How does a binder grip a surface where greasy side chains lie among carboxylates? That is the problem posed by this site on a response regulatory domain-containing protein from the Bacteroidota/Chlorobiota group.

Target: MKPKVKILYVDDEINALHALMLGLEDRGYEVLIAETGADALEILKTEIPDVIIADLRMAPMNGFELYLEIKKKTNLQSVVFFFLTAVDDFLAQKYGQTLGVDAYITKPIELDYLDSVIKQKIANK

Starting nanobody: QVQLQESGGGLVQPGGSLRLSCAASGTIVSLKPMGWYRQAPGKERELVASILPSGRIYYAESVEGRFTISRDNVKNTLYLQMNSLKPEDTAMYYCRDLSTSSWGQGTQVTVSS

Structure prediction before any mutation:
């Protein structure tokens, strides 16, 4: 028996948080949500998701800062990490590639595309 | 460990009202994204309502205007007030902390004449 893929979705934009959570649940994912990077780190003390999806432009802890905190944790090294980013944020996308993030997902989010990228990255783990 | 205990379900006539409660331990309902799901026989679980720590609330279209989610921070309890109940609201109702994989055991709501 194969458990559902577990996703932690982090976004300080409240409307987006519900919309994406529902879209991912419809596609068979188990979704945990957090409004801030600090809340996400608290969740990660007791939950180990398969995928973390984090908005890049968050405050006070942005997506890059969250990623770096997560990479310090040895028990989270297998977790796939995606940033949500604006299409024109080229410098942030380049910086993220140097950090080794698994994907950038540009807004507006196309759920079929996101689903395909999740499946690809989970299969390549 | 998060533990959630739902109560308040029962048998009610169409047009009636019920108030569901979810007593929580191991989490603080005012600091966590909390929600109510339901599962009708032969159906998938669906999100009915949720409330974020910020106070932002979501309702499924099928229940908007009839159901009200709320919380009591002193009792650490999540509520779902269900008014104008219809037979299609018949389901097992579950409380959930959306920041964990934890679910409650559910409380049955049956709406029939």
């Amino acid at each position: 028996m194969k458990p559902k893929v577990k996703i932690l979705y982090v976004d300080d934009e409240i409307n987006a948080l519900h919309a994406l959570m529902l879209g991912l649940e419809d596609r068979g994912y188990e979704v945990l949500i957090a409004e801030t990077g600090a809340d996400a780190l608290e969740i990660l003390k007791t939950e180990i998701p398969d995928v973390i999806i984090a908005d890049l432009r968050m405050a006070p802890m942005n997506g890059f800062e969250l990623y770096l905190e997560i990479k310090k944790k040895t028990n989270l090294q297998s977790v796939v990490f995606f940033f949500l980013t604006a299409v024109d944020d080229f410098l942030a996308q380049k910086y993220g590639q140097t950090l080794g993030v698994d994907a950038y997902i540009t807004k507006p989010i196309e759920l079929d595309y996101l689903d395909s990228v999740i499946k690809q990255k989970i299969a390549n783990k | 460990q998060v533990q959630l205990q739902e109560s308040g379900g029962g048998l009610v006539q169409p047009g009636g009202s019920l108030r569901l409660s979810c007593a929580a331990s191991g989490t603080i309902v005012s600091l966590k994204p909390m929600g109510w799901y339901r599962q009708a026989p032969g159906k998938e679980r669906e999100l009915v309502a949720s409330i974020l720590p910020s106070g932002r609330i979501y309702y499924a279209e099928s229940v908007e205007g009839r159901f009200t989610i709320s919380r009591d921070n002193v009792k650490n309890t999540l509520y779902l007030q269900m008014n104008s109940l219809k037979p299609e609201d018949t389901a097992m109702y579950y409380c959930r902390d959306l920041s964990t994989s934890s679910w409650g055991q559910g409380t049955q709501v049956t709406v029939s004449s």

All structures and outcomes here are computed rather than measured. Numbering is sequential along each chain, not an antibody scheme. Swaps are always in the binder, and each candidate is compared with the parent, the best design so far.

## Candidate 1

Problem: L52 packs against target I14, L17, H18 and E35, T100 grazes L32 and E47, and S101 hydrogen-bonds to K6, E30 and E47. Classify the predicted effect of L52K, T100S and S101N on affinity: enhancing, neutral or detrimental?

Solution: Strongly detrimental, as modelled, with no reliable pose. Placing lysine's charge among hydrocarbon side chains may contribute.

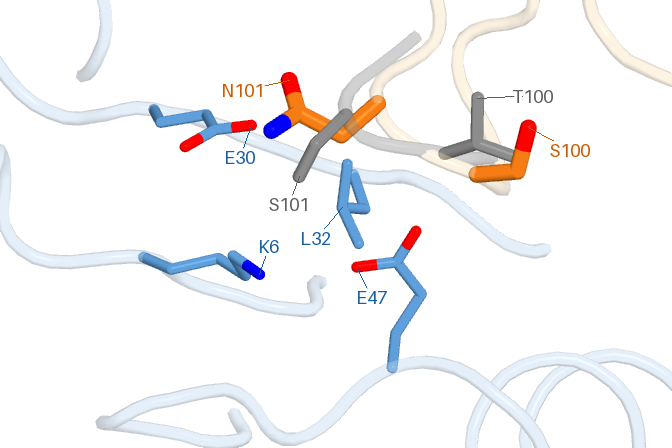
S101N and T100S overlaid on the parent's pose near target K6, E30 and E47, with old side chains gray, new ones orange and target residues blue. Each close-up shows one of several predicted models, with close polar atoms joined by dashes; only those that persist from model to model count as bonds in the text.

## Candidate 2

Problem: P53 grazes target E35, Y58 rests against H18 and L22, and T100 brushes L32 and E47. How is the P53R, Y58F, T100R variant expected to bind compared with the parent?

Solution: It is predicted to bind far more tightly and becomes the parent. R53 forms a salt bridge with target D39 and a backbone hydrogen bond to E35, F58 covers I14 and H18, and R100 makes little contact. Charge pairing and nonpolar packing plausibly both help.

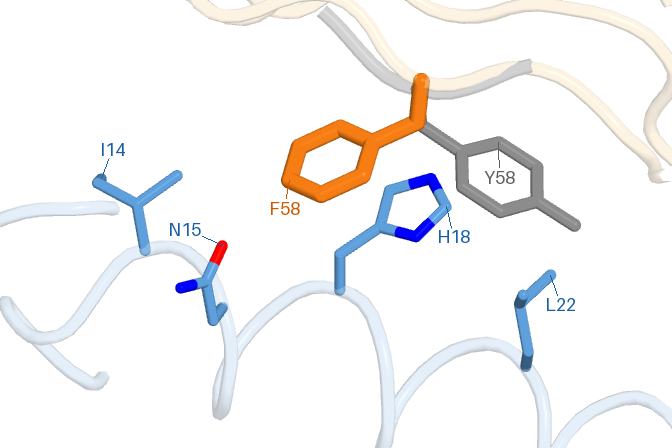
Y58F beside target I14, N15, H18 and L22.

## Candidate 3

Problem: S50 hydrogen-bonds to target H18, R53 holds E35 and D39, and R56 lies against I14 while bonding to N15. Predict the direction in which S50W, R53N and R56K shift affinity.

Solution: Downward; predicted affinity drops sharply. W50 reaches target L17, H18, M21 and I33, but N53 only hydrogen-bonds to D39, and K56 loses N15. The added packing apparently cannot repay the polar losses.

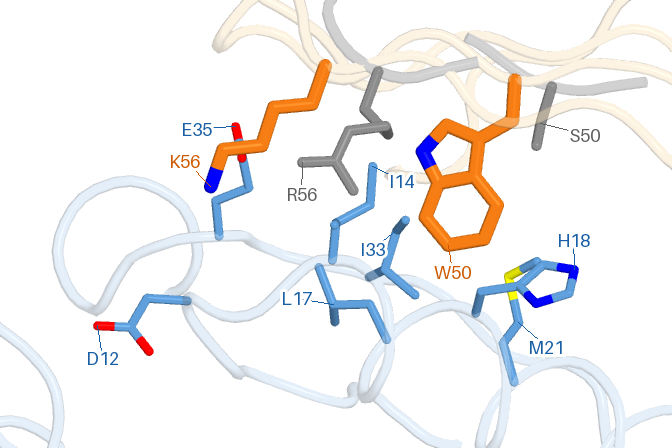
S50W and R56K near target I14, L17, H18 and M21.

## Candidate 4

Problem: P33 rests on target I33, and S50 bonds to H18. Should P33A with S50Y be expected to gain binding?

Solution: No, it loses binding in the model. A33 still meets target I33, while Y50 keeps the H18 bond and packs against H18 and M21. These contacts do not explain the loss.

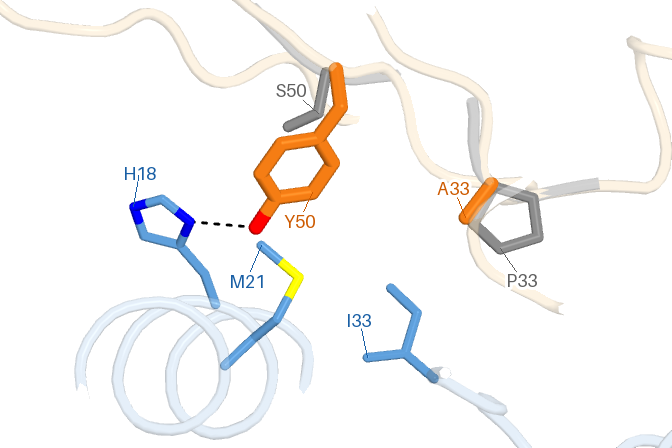
S50Y and P33A with target H18, M21 and I33.

## Candidate 5

Problem: R53 holds target E35 and D39, while R100 skims L32, T46 and E47. True or false: with R53K and R100N, predicted binding falls below the parent's.

Solution: False; predicted binding improves, and both swaps carry forward. K53 preserves arginine's contacts, and N100 adds a hydrogen bond to target E47. That bond is the likelier cause, though neither swap is tested alone.

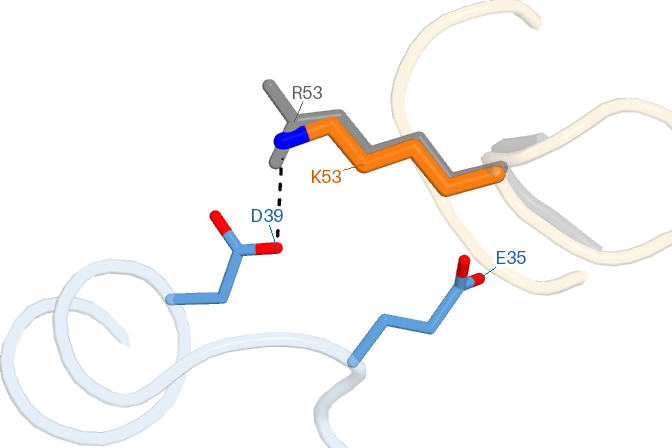
R53K beside target E35 and D39.

## Candidate 6

Problem: F58 covers target I14 and H18, while N100 and S101 bond to E47. Are F58I, N100S and S101T together predicted to be enhancing, neutral or detrimental?

Solution: Highly detrimental to computed affinity. I58 loses target I14, S100 and T101 lack the side-chain bonds to E47, and R56 releases N15. These losses seem to outweigh T101 packing against target K6 and E30 and a new bond from S54 to E35.

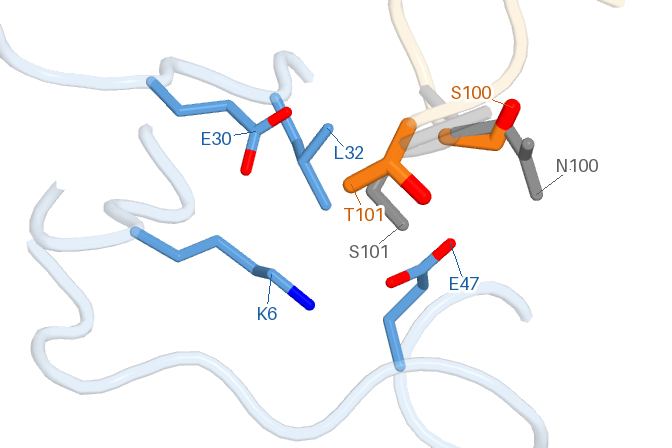
S101T and N100S near target K6, E30, L32 and E47.

## Candidate 7

Problem: K53 engages target E35 and D39, R56 meets I14 and N15, and F58 covers I14 and H18. Describe the expected binding of K53H, R56Y and F58Y relative to the parent.

Solution: Modelled binding is much weaker. Y56 keeps arginine's partners and adds target H18, but Y58 trades I14 for L22, and H53 loses the D39 salt bridge. Histidine, being mostly neutral, is probably a poor substitute for a cation here.

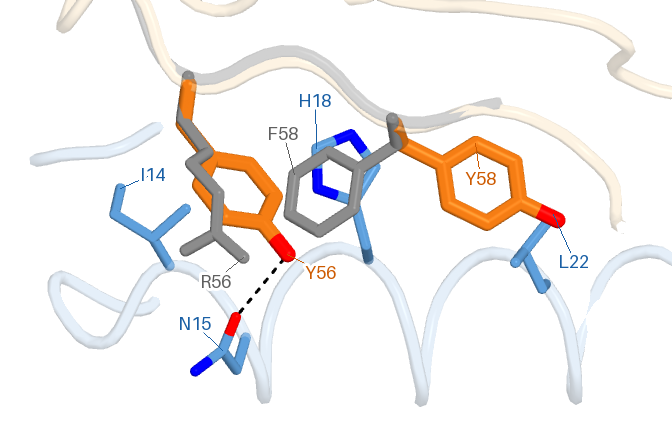
R56Y and F58Y against target I14, N15, H18 and L22.

## Candidate 8

Problem: In CDR3, L98 packs against target I33 and pairs with its backbone, while S99 rests on I43. Predict which way L98F and S99D move affinity.

Solution: Steeply downward, by prediction, and no dependable pose emerges. Phenylalanine may crowd the backbone pairing, or the acidic surface may repel aspartate.

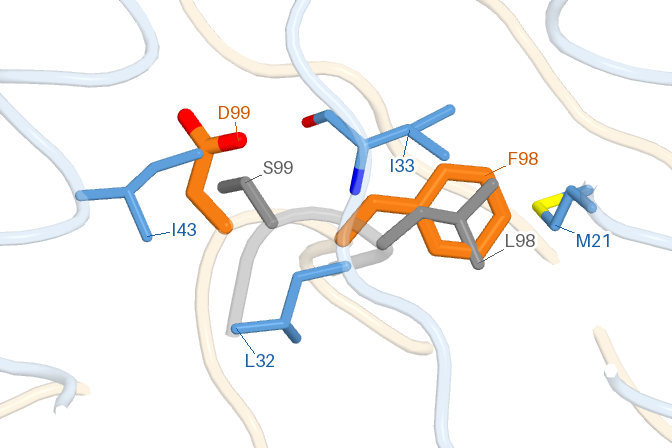
L98F and S99D near target M21, I33 and I43.

## Candidate 9

Problem: L52 touches target I14, S54 makes a backbone hydrogen bond to E35, and R96 salt-bridges E25 and bonds to the V31 backbone. Should L52S, S54L and R96P count as a predicted gain of binding?

Solution: No, the predicted loss is large, and the binder's placement is uncertain. Serine offers less nonpolar surface, and proline may distort the base of CDR3.

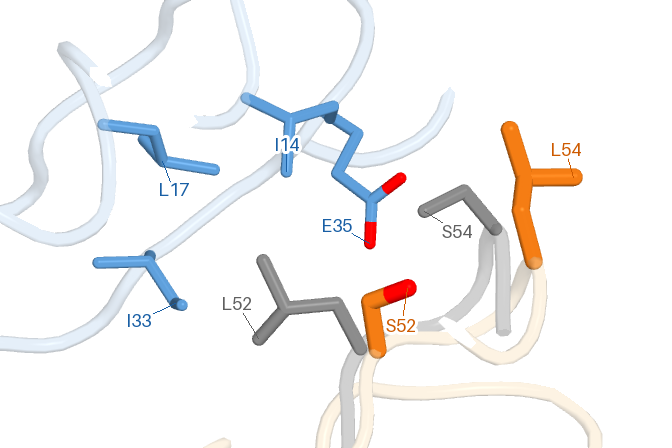
L52S and S54L overlaid on the parent's pose near target I14, L17, I33 and E35.

## Candidate 10

Problem: S54 bonds to target E35, and R96 to E25 and V31. True or false: with S54W and R96M, the modelled binder no longer binds as well as the parent.

Solution: True, it is predicted to bind far less well and finds no convincing pose. Tryptophan's bulk, the lost positive charge or both could be responsible.

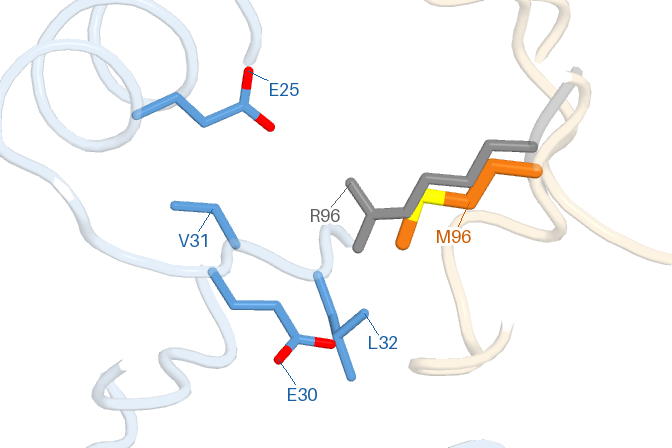
R96M near target E25, E30, V31 and L32.

## Candidate 11

Problem: P33 sits on target I33, and L52 on I14. Classify the computed effect of P33A with L52F on affinity.

Solution: Severely detrimental in the prediction. F52 spreads over target I14, L17, H18, I33 and E35, but A33 scarcely reaches I33, and bonds from K53 to E35 and R56 to N15 vanish. Removing the rigid proline may loosen the fit, though the ring could also displace its neighbours.

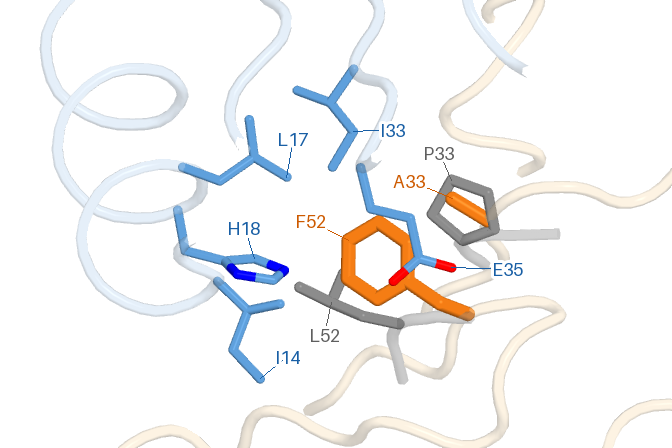
L52F and P33A among target I14, L17, H18 and I33.

## Candidate 12

Problem: L52 meets target I14, K53 holds E35 and D39, and R96 engages E25 and V31. How is the L52F, K53R, R96K variant expected to bind compared with the parent?

Solution: It binds more tightly in the model and becomes the parent. F52 packs against target I14, L17 and I33, and R53 keeps the D39 bridge. K96 has no stable partner, and hydrogen bonds to target H18 and E35 lapse. Broader hydrophobic packing probably compensates, which casts suspicion on P33A in candidate 11.

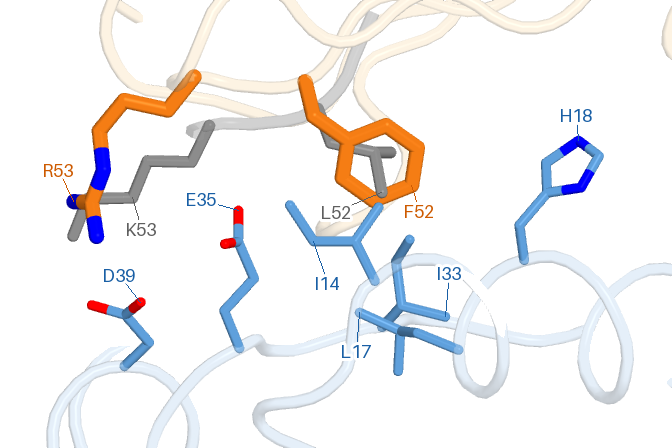
L52F and K53R with target I14, L17, I33 and D39.

## Candidate 13

Problem: P33 lies against target I33, and S99 against I43. Predict how P33S and S99N shift affinity.

Solution: Downward; expected affinity falls a long way. N99 retains target I43, but S33 loses I33. The binder shifts, with framework Y37 leaving target E25 for H18, M21 and L22, and L47 leaving L22. This again suggests that proline helps seat the binder.

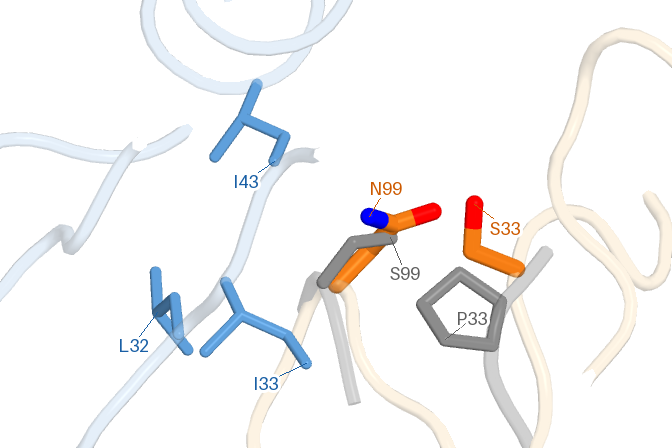
S99N and P33S near target L32, I33 and I43.

## Candidate 14

Problem: K96 has no lasting contact, while S101 bonds to target E47 through backbone and side chain. Is K96R with S101G a predicted gain-of-binding variant?

Solution: No, computed binding is far weaker. R96 regains the salt bridge to target E25, but G101 loses E47, Y37 loses E25, and L47 moves from L22 to H18. The lost anchors appear to matter more than the restored bridge.

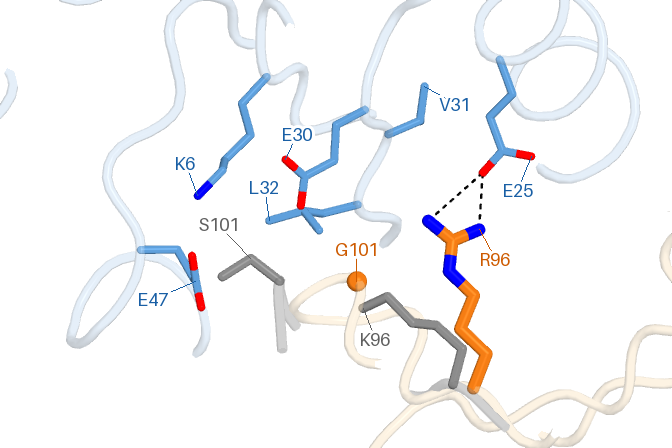
S101G and K96R near target E25, L32 and E47.

## Candidate 15

Problem: F52 covers target I14, L17 and I33, and R56 meets I14 and N15. True or false: F52I with R56H weakens predicted binding.

Solution: True, the modelled loss is large. I52 touches target I14 and E35 but misses L17 and I33, H56 drops the N15 bond, and F58 slips from I14 to L22. Both replacements may lack the necessary reach.

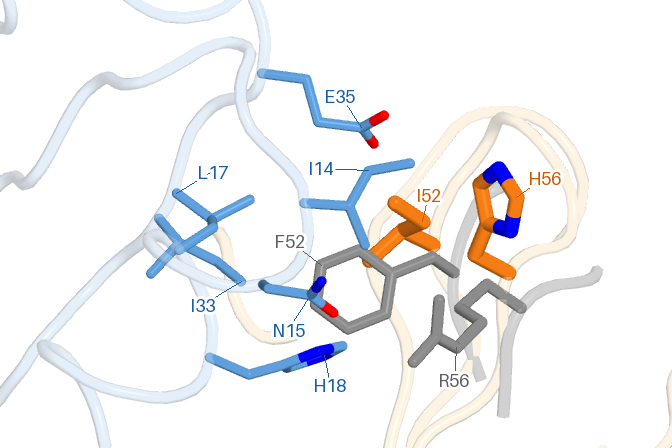
F52I and R56H beside target I14, N15, L17 and I33.

## Candidate 16

Problem: R56 contacts target I14 and N15, F58 covers I14 and H18, and S101 bonds to E47. Classify the predicted effect of R56Y, F58L and S101T.

Solution: Markedly detrimental to modelled affinity. Y56 loses target N15, L58 loses I14, and T101 gains packing against K6, E30 and L32 but gives up its backbone bond to E47. As in candidate 6, an aliphatic residue at 58 seems unable to span both partners.

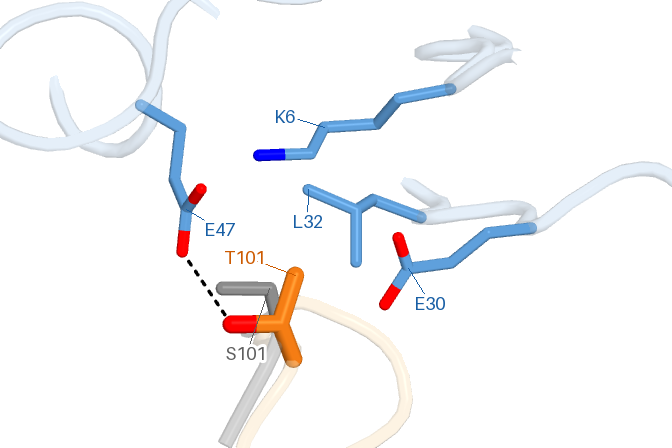
S101T among target K6, E30, L32 and E47.

## What the target wants

The best predicted design is candidate 12, which far outranks the start and differs from it by L52F, P53R, Y58F and T100N.

Final nanobody: QVQLQESGGGLVQPGGSLRLSCAASGTIVSLKPMGWYRQAPGKERELVASIFRSGRIFYAESVEGRFTISRDNVKNTLYLQMNSLKPEDTAMYYCKDLSNSSWGQGTQVTVSS

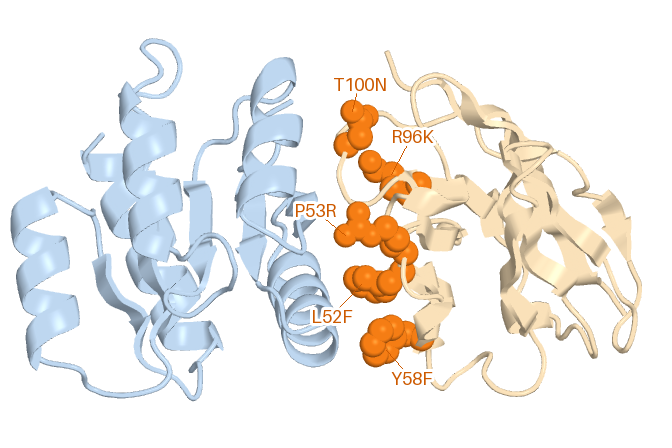
The final complex, with the target pale blue, the binder pale orange and side chains changed from the start as orange spheres.

In CDR2, the predictions favor phenylalanines at 52 and 58 over target I14, L17, H18 and I33, arginine or lysine at 53 facing D39, and R56 reaching N15. In CDR3, they favor L98 against target M21 and I33, S99 on I43, and small polar N100 and S101 bonding to E47. Binder P33 on target I33, Y37 on E25 and L47 on L22 complete the interface, while a salt bridge from 96 appears dispensable.

Because the swaps come in groups, individual warnings are inferences. The predictions argue against replacing binder P33 or S101, adding bulk at 50, 54 or 98, putting polar residues at 52 or an acid at 99, and removing the positive charge at 53, 56 or 96.